# Substitutions in a minibinder against a Glycomyces nucleotidyltransferase family protein

Target sequence: MAVDRSAAYDGVLLYKLVWRLVRDHRFDPNDFVLVGSARLWLEGIVGRLADIDIVARNETWERAQKIAHNYLHNGTYSGENTGAPVVQLYGKRIDVCPSWVGDRFDADELIDHADVISGLRHMSVADVVAYKRKLGRPKDRQDLARIRSRTAGLAITELPDRRPALSVPG

Starting binder: LEGKTVEDADKLSPRERLEVLKYMPDPFTDEEIIQIFDEGPESELFKEKKKVFQRAMIRYLEKKERERR

Folding the sequences together gives this model.
């Protein structure tokens, strides 16, 4: 089975861009969170990551808007599903917003609930499930199915012996 | 004497690849990043930069092998 090596390196390239925003544009890792499919890629639930969405607050959000205005950039747009501003950087490979999915997920909730992985805050899998259930698009339903399959397998085989994990899926 | 291969590097998980990023210099300029995204997945520049990253992943694997001792 051939692995899509282009997709794997696209994810790495995208994370390199995030670290460039931290290093060169002083994005504060305490004030932004990677949302959407980035967490699913990290957990191996999806095999491809085409872009990274970021929710940012405070000075980090202000800096994203300044970058969009000055260079590298497509600029600031209105989000199709939320109406909130979206800063698109690096040819739409990095999107930065002040909130996620309208009124259900604001920046503070997402950042406060985030998991820190390799120094970057990531949306929890639980929060990914919640927003995809709310949106309910065909792509979101596919992702939810993948999450259910992986989570059921992982929970059975990796938990301490609360219940005997005697069954193997598939 | 033989080191790790490209095939070994290609098996690294996303989390392991993030660890490699911590240890390598940034090989891109802003212009190069824009060029890669404009050209898409088949970009020749991306293929060249991929080699740099693959070598970093191989060095990471060789370092882990030495540390098991």
């Amino acid at each position: 089975m051939a692995v899509d090596r282009s997709a794997a390196y696209d994810g790495v390239l995208l994370y390199k861009l995030v670290w460039r925003l931290v290093r060169d544009h002083r994005f504060d890792p305490n004030d932004f969170v990677l949302v959407g499919s980035a967490r699913l890629w990290l957990e191996g639930i999806v095999g491809r990551l085409a872009d990274i969405d970021i929710v940012a607050r405070n000075e980090t959000w202000e800096r994203a808007q300044k970058i969009a205005h000055n260079y590298l950039h497509n600029g600031t747009y209105s989000g199709e599903n939320t109406g909130a501003p979206v800063v698109q950087l690096y040819g739409k490979r990095i999107d930065v917003c002040p909130s996620w999915v309208g009124d259900r997920f604001d920046a503070d909730e997402l950042i406060d609930h985030a998991d820190v992985i390799s120094g970057l805050r990531h949306m929890s899998v639980a929060d990914v499930v919640a927003y995809k259930r709310k949106l309910g698009r065909p792509k979101d339903r596919q992702d939810l199915a993948r999450i259910r399959s992986r989570t059921a397998g992982l929970a059975i085989t990796e938990l301490p012996d609360r219940r005997p994990a005697l069954s193997v899926p598939g | 004497l033989e080191g790790k291969t490209v095939e070994d590097a290609d098996k690294l998980s996303p989390r392991e690849r993030l660890e490699v990023l911590k240890y390598m210099p940034d090989p891109f300029t802003d212009e190069e990043i824009i060029q890669i995204f404009d050209e898409g997945p088949e970009s020749e520049l991306f293929k060249e930069k991929k080699k740099v990253f693959q070598r970093a992943m191989i060095r990471y694997l060789e370092k882990k092998e030495r540390e098991r001792r």

All structures and binding outcomes described here were predicted by computer, and none was measured.

Mutant 1. Lys22Arg + Asp26Gly + Phe37Trp altered three binder contacts: Lys22 lay against target Ser118, Asp26 formed salt bridges with target Arg20 and Arg23, and Phe37 touched target Leu13, Leu17 and Arg93. The mutant ranked lower than the starting design, which remained the baseline. Arg22 still met Ser118, but Gly26 lost the salt bridges and Trp37 left both leucines. Either loss could have contributed.

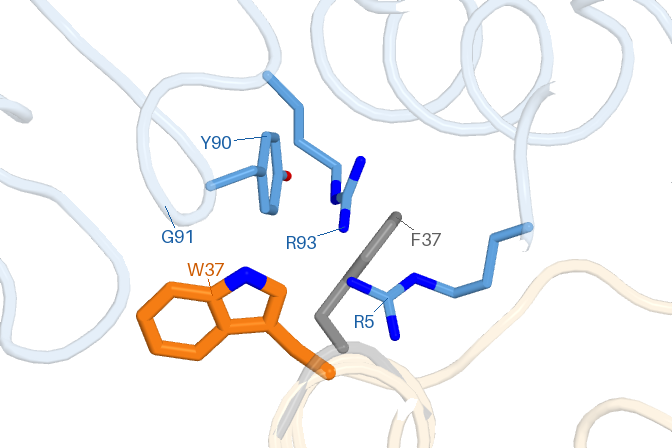
Phe37Trp near target Tyr90, Gly91 and Arg93, with the old binder overlaid on the new pose, the old side chain gray, the new one orange and target residues blue. The close-ups each come from a single predicted structure, whose polar contacts are dashed; only those that persist from model to model count as bonds in the text.

Mutant 2. Phe37His alone changed the same helix 3 residue, beside target Leu13, Leu17 and Arg93. It ranked higher and became the baseline. His37 hydrogen-bonded to the backbone of target Leu72, Tyr90 and Gly91, suggesting that a polar ring suited these loops.

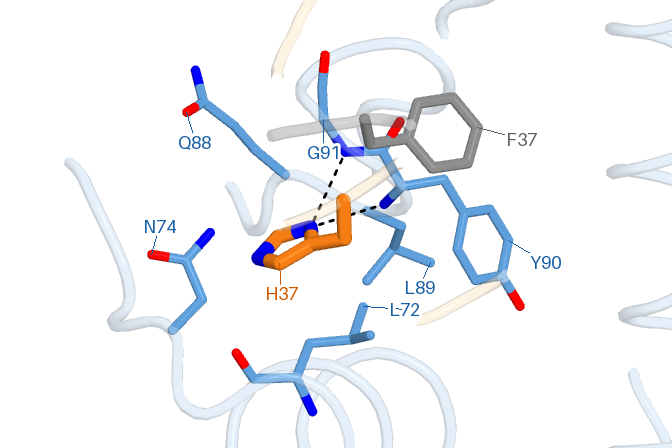
Phe37His with target Leu72, Asn74, Tyr90 and Gly91, the old binder overlaid on the new pose.

Mutant 3. Asp26Arg reversed the charge of a binder loop residue paired with target Arg20 and Arg23 and close to target Asp24. The design ranked far lower, with no reliable binding pose predicted. Repulsion from the two arginines was the likely cause.

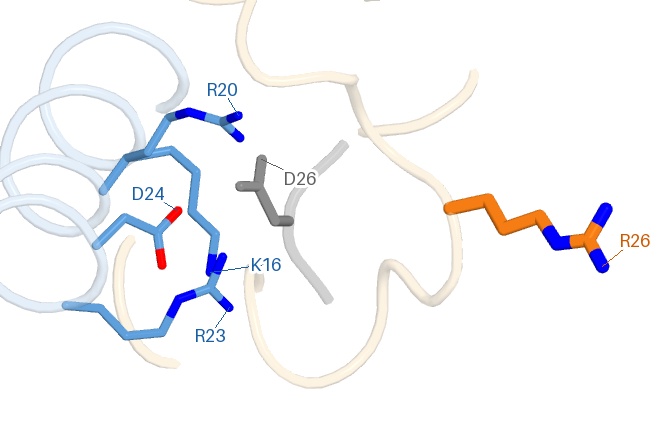
Asp26Arg placed on the earlier design's pose, beside target Lys16, Arg20, Arg23 and Asp24.

Mutant 4. Glu2Tyr + Leu18Tyr + Gly40Tyr introduced three aromatic rings. Glu2 had no stable target contact, Leu18 in helix 2 sat against target Tyr15, Leu42 and Ser118, and Gly40 made a backbone hydrogen bond to target Arg93. This combination ranked far lower. Tyr18 added contact with target Leu120 and a hydrogen bond to the Ser118 backbone, while Tyr40 bonded to target Ala7 instead of Arg93. Binder His37 lost target Leu72, so the added bulk may have disturbed existing contacts.

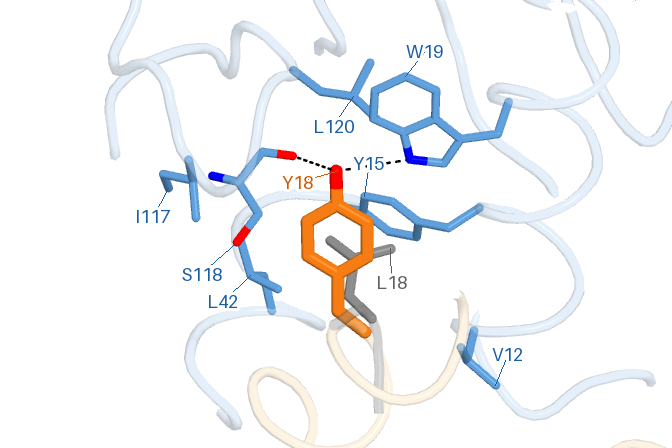
Leu18Tyr among target Tyr15, Leu42, Ser118 and Leu120.

Mutant 5. In Ile36Met + Glu42Trp, the binder gave up an isoleucine that touched target Leu17 and hydrogen-bonded through the backbone to target Arg93, and a glutamate that grazed Arg93. It ranked far below the baseline. Met36 met target Leu13 instead, and Trp42 found no lasting partner. The binder shifted, and its Leu21 and Met24 lost backbone hydrogen bonds to target Lys16, which may explain the drop.

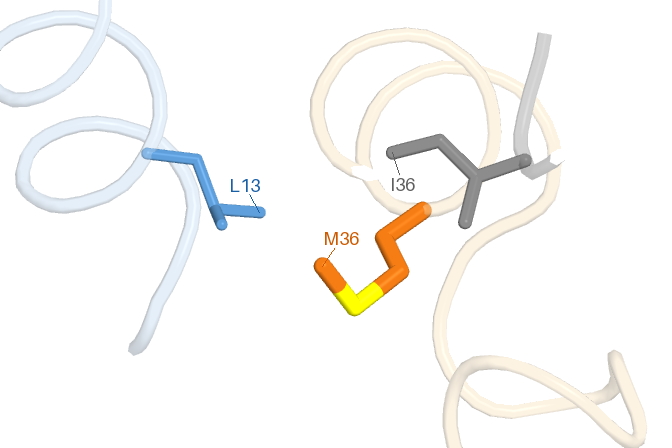
Ile36Met beside target Leu13, the old binder overlaid on the new pose.

Mutant 6. Gly40Ala added a methyl group to the binder loop at its backbone hydrogen bond with target Arg93. The ranking was essentially unchanged, and the baseline kept glycine. Ala40 only brushed target Gly91 and Arg93, so that bond appeared dispensable.

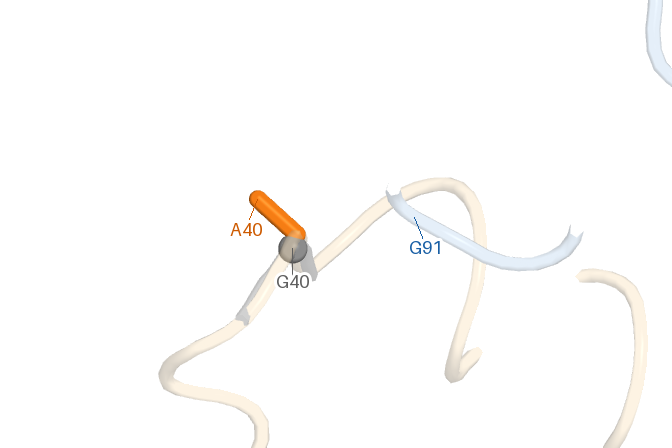
Gly40Ala next to target Gly91.

Mutant 7. Glu19Tyr + Pro25Glu + Phe28Asp replaced a hydrogen bond to target Ser118, a glancing contact with target Lys16, and a ring resting on target Leu13 and Leu17, respectively. The mutant ranked far lower and could not be placed on the target with confidence. A charge against two leucines was a plausible cause, as was a looser loop without proline, but neither was tested alone.

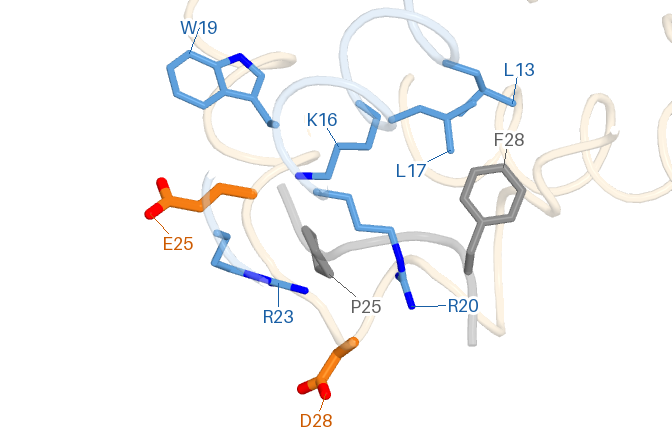
Phe28Asp and Pro25Glu placed on the earlier design's pose, near target Leu13, Lys16, Leu17 and Arg20.

Mutant 8. Thr5Lys + Arg17Leu + Gln54Phe changed one binder residue without stable target contacts and two that touched target Tyr9. Arg17 also hydrogen-bonded to that tyrosine and lay against target Val12. The result ranked far lower. In a shifted pose, Leu17 touched target Ala8 and Val12, while Lys5 and Phe54 held nothing. Losing both links to Tyr9 may have mattered.

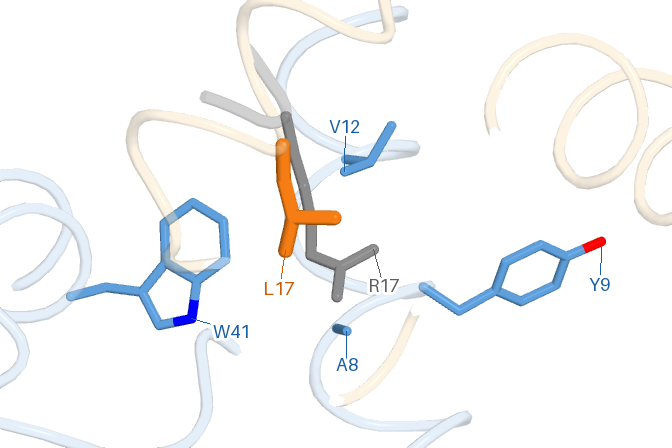
Arg17Leu with target Ala8, Tyr9 and Val12.

Mutant 9. Glu19Asp + Lys49Trp shortened the acid bonded to target Ser118 and replaced a helix 4 lysine that scarcely reached target Leu13. The pair ranked higher, and both entered the baseline. Asp19 kept the hydrogen bond, and Trp49 covered target Tyr9, Val12 and Leu13. The pose moved, giving binder Asp26 a salt bridge to target Lys16. Covering that hydrophobic patch probably helped, although the substitutions were not separated.

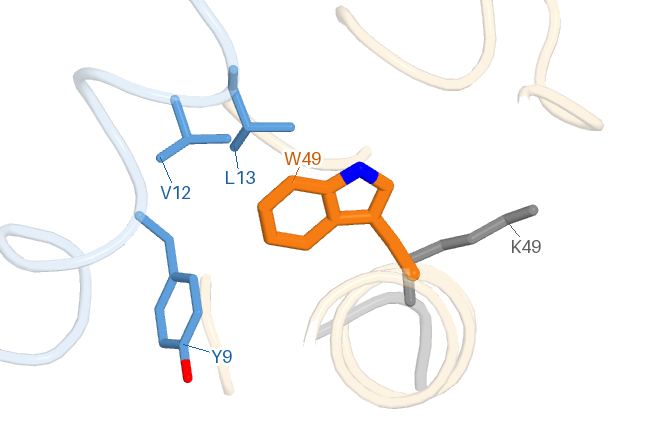
Lys49Trp with target Tyr9, Val12 and Leu13, the old binder overlaid on the new pose.

Mutant 10. Ile34Met + Lys50Arg + Phe53Leu made conservative changes where Ile34 touched target Tyr90, Lys50 touched target Tyr9, and Phe53 touched Tyr9 and Val12. Together they ranked far lower. All three positions kept their partners, and Met34 added target Arg93. Binder Glu31 lost a hydrogen bond to target Tyr71, but the contacts did not explain so large a fall.

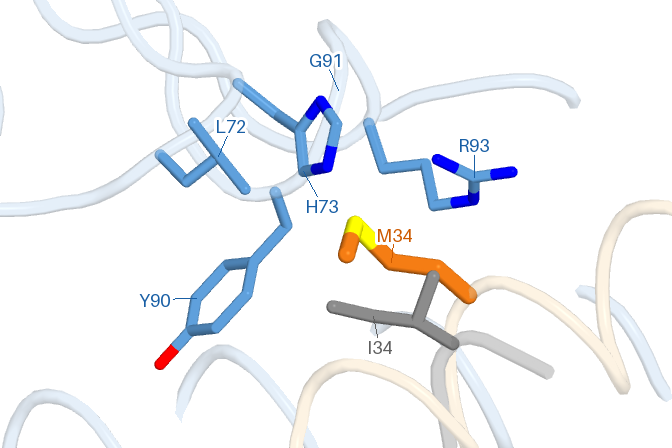
Ile34Met near target Tyr90 and Arg93.

Mutant 11. Leu18Trp + Asp19Thr + Phe53Val affected the leucine against target Tyr15, Leu42 and Ser118, the acid bonded to Ser118, and the ring on target Tyr9 and Val12. It ranked far lower than the baseline. Trp18 additionally reached target Trp19, Leu120 and His122, but Thr19 lost the hydrogen bond and Val53 lost Val12. As in mutant 4, a larger residue 18 touched more of the target in a poorer design, though other substitutions could have been responsible.

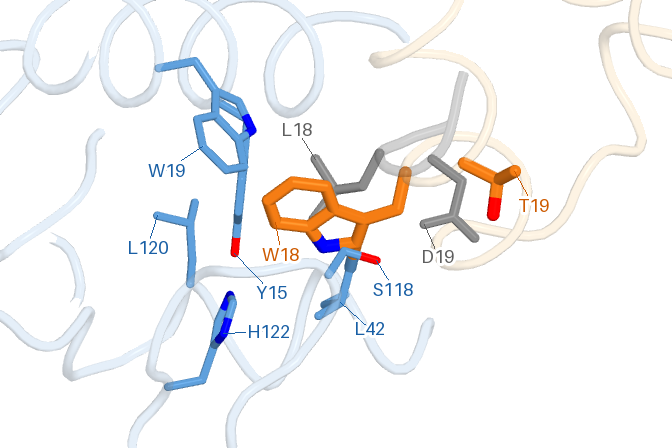
Leu18Trp and Asp19Thr with target Tyr15, Trp19, Ser118, Leu120 and His122.

Mutant 12. Before Arg17Ile + Asp19Ser + Pro41Leu, the three binder residues respectively lay on target Val12, hydrogen-bonded to target Ser118 and skimmed target Ser6. The mutant ranked lower. Ile17 kept Val12 and Leu41 settled against Ser6, but Ser19 hardly reached Ser118. That missing hydrogen bond may have contributed.

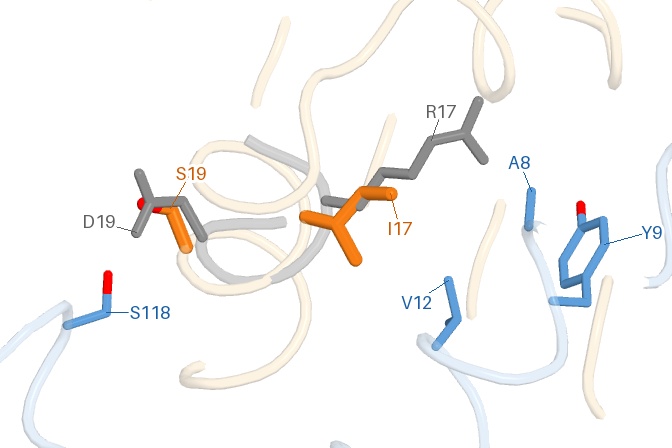
Arg17Ile and Asp19Ser with target Tyr9, Val12 and Ser118.

Mutant 13. Ile33Val removed one methyl group from a helix 3 residue resting on target Lys16 and Leu17. This ranked lower. Val33 had the same neighbors, so it presumably filled the space between them less well.

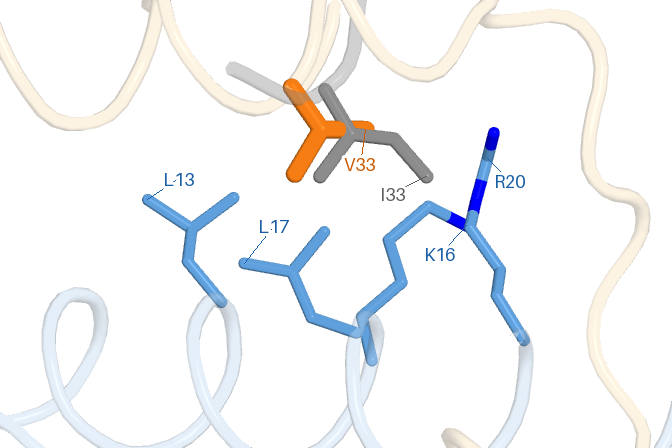
Ile33Val with target Leu13, Lys16, Leu17 and Arg20.

Mutant 14. Met24Tyr + His37Met + Trp49Ser changed three binder sites. Met24 grazed target Lys16, and Trp49 covered target Tyr9, Val12 and Leu13. His37 by then lay against target Asp10, Leu13 and Leu14 and hydrogen-bonded to target Arg93. The mutant ranked higher, and all three substitutions were carried forward. Met37 touched Tyr9, Leu13, Leu14 and Arg93, whereas Tyr24 and Ser49 made little or no contact. The pose shifted, bringing binder Leu21 onto target Trp19 and binder Pro25 onto target Arg23. A flexible hydrophobic residue 37 may have suited these surroundings, but the gain could not be assigned to it. Trp49 was evidently not essential.

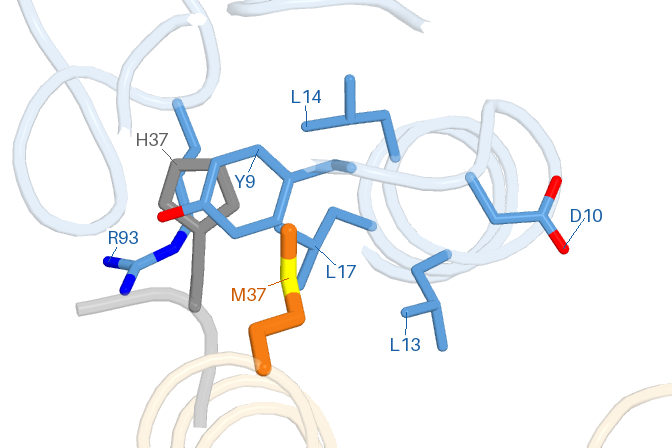
His37Met with target Tyr9, Leu13, Leu14 and Arg93.

Mutant 15. Glu16Tyr replaced a helix 2 residue with no persistent target contact. The design ranked lower. Tyr16 found no partner either, while binder Asp30 lost its hydrogen bond to target His25 and other contacts rearranged. The effect was presumably indirect.

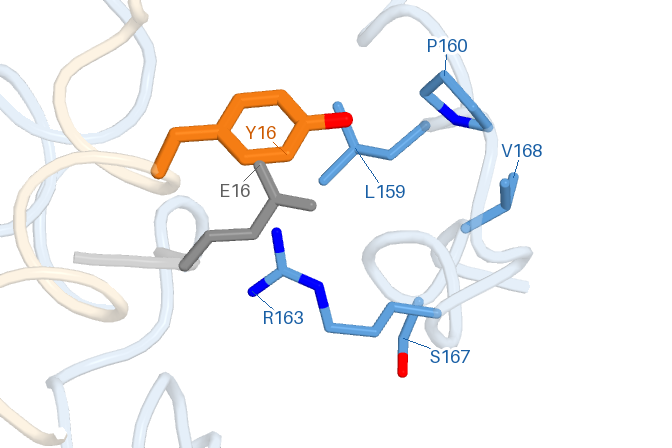
Glu16Tyr with target Leu159, Pro160, Arg163 and Val168.

Mutant 16. Leu21Met altered a helix 2 residue lying against target Tyr15, Lys16 and Trp19, with a backbone hydrogen bond to target Arg23. It ranked below the baseline. Met21 kept all of these and added target Val12, but binder Ile33 lost Lys16 and binder Met37 lost target Tyr9. Branched leucine may have seated the binder better.

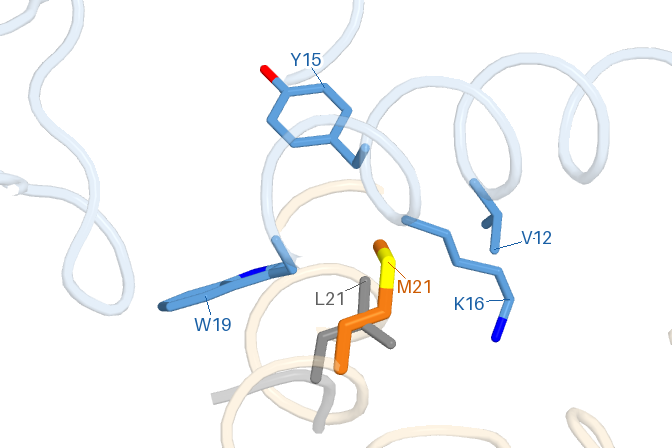
Leu21Met among target Val12, Tyr15, Lys16 and Trp19.

Mutant 17. Pro14Glu + Asp38Ala + Arg68Lys replaced a proline on target Trp41 and Leu42, an aspartate paired with target Arg93, and an arginine with no regular contact. This mutant ranked far lower. The pose shifted, Glu14 retained only Trp41, and Ala38 lost the salt bridge. Both the charge beside a hydrophobic patch and the missing ion pair were plausible causes.

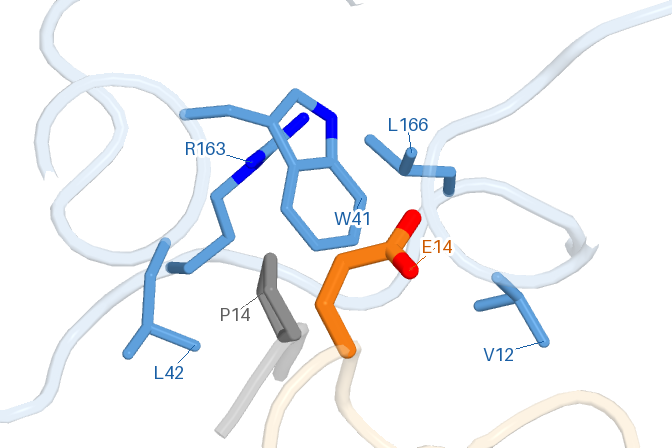
Pro14Glu near target Val12, Trp41 and Leu42.

Mutant 18. Asp26Arg was made on a baseline in which binder Asp26 formed a salt bridge with target Lys16. It ranked far lower, as it had in mutant 3. Arg26 paired with target Asp24, but gave up Lys16 and sat close to target Arg23. One acidic partner apparently could not offset the positive surroundings.

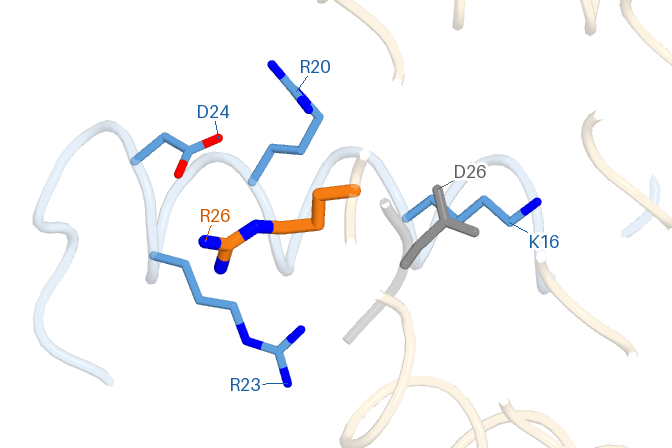
Asp26Arg with target Lys16, Arg20, Arg23 and Asp24.

The best design was mutant 14, which carried Glu19Asp + Met24Tyr + Phe37Met + Lys49Ser relative to the start. It ranked far higher than the starting binder and had a confidently predicted interface.

Final binder: LEGKTVEDADKLSPRERLDVLKYYPDPFTDEEIIQIMDEGPESELFKESKKVFQRAMIRYLEKKERERR

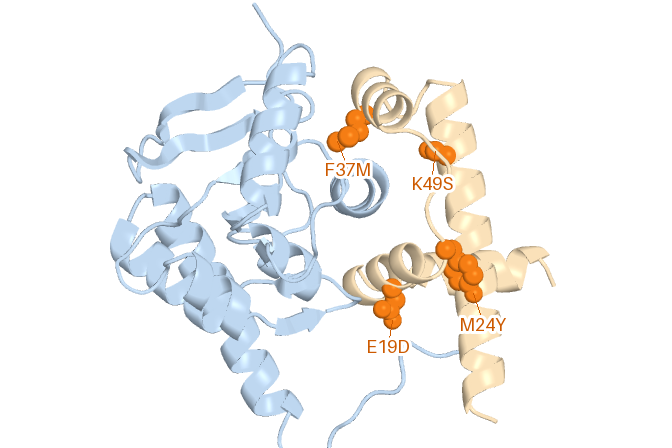
The final complex, with the target pale blue, the binder pale orange and side chains that differ from the start as orange spheres.

The predictions favored hydrophobic side chains of moderate size along the target helix that carries Val12 to Arg23. Binder Leu21 against target Tyr15, Lys16 and Trp19, and binder Ile33 against target Lys16, Leu17 and Arg20, each ranked above a close substitute. Binder Pro14 and Leu18 covered the patch around target Leu42, Ile34 met target Tyr90, and Phe53 met target Val12, although these were changed only in combinations. At binder position 37, histidine ranked above phenylalanine, and the best design placed methionine against target Leu13 and Leu14.

The predictions also favored acids facing the target's basic residues. The evidence was strongest for binder Asp26, which ended beside target Lys16. Binder Asp30 paired with target Arg20, and binder Asp38 with target Arg93. At binder position 19, aspartate or glutamate held a hydrogen bond to target Ser118 that serine and threonine did not.

The clearest thing to avoid was arginine at binder position 26. Large aromatics at 18, acids at 14 or 28, and smaller residues at 53 appeared only in combinations that ranked far lower, so they warranted caution. Extra contacts alone were a poor guide to predicted binding.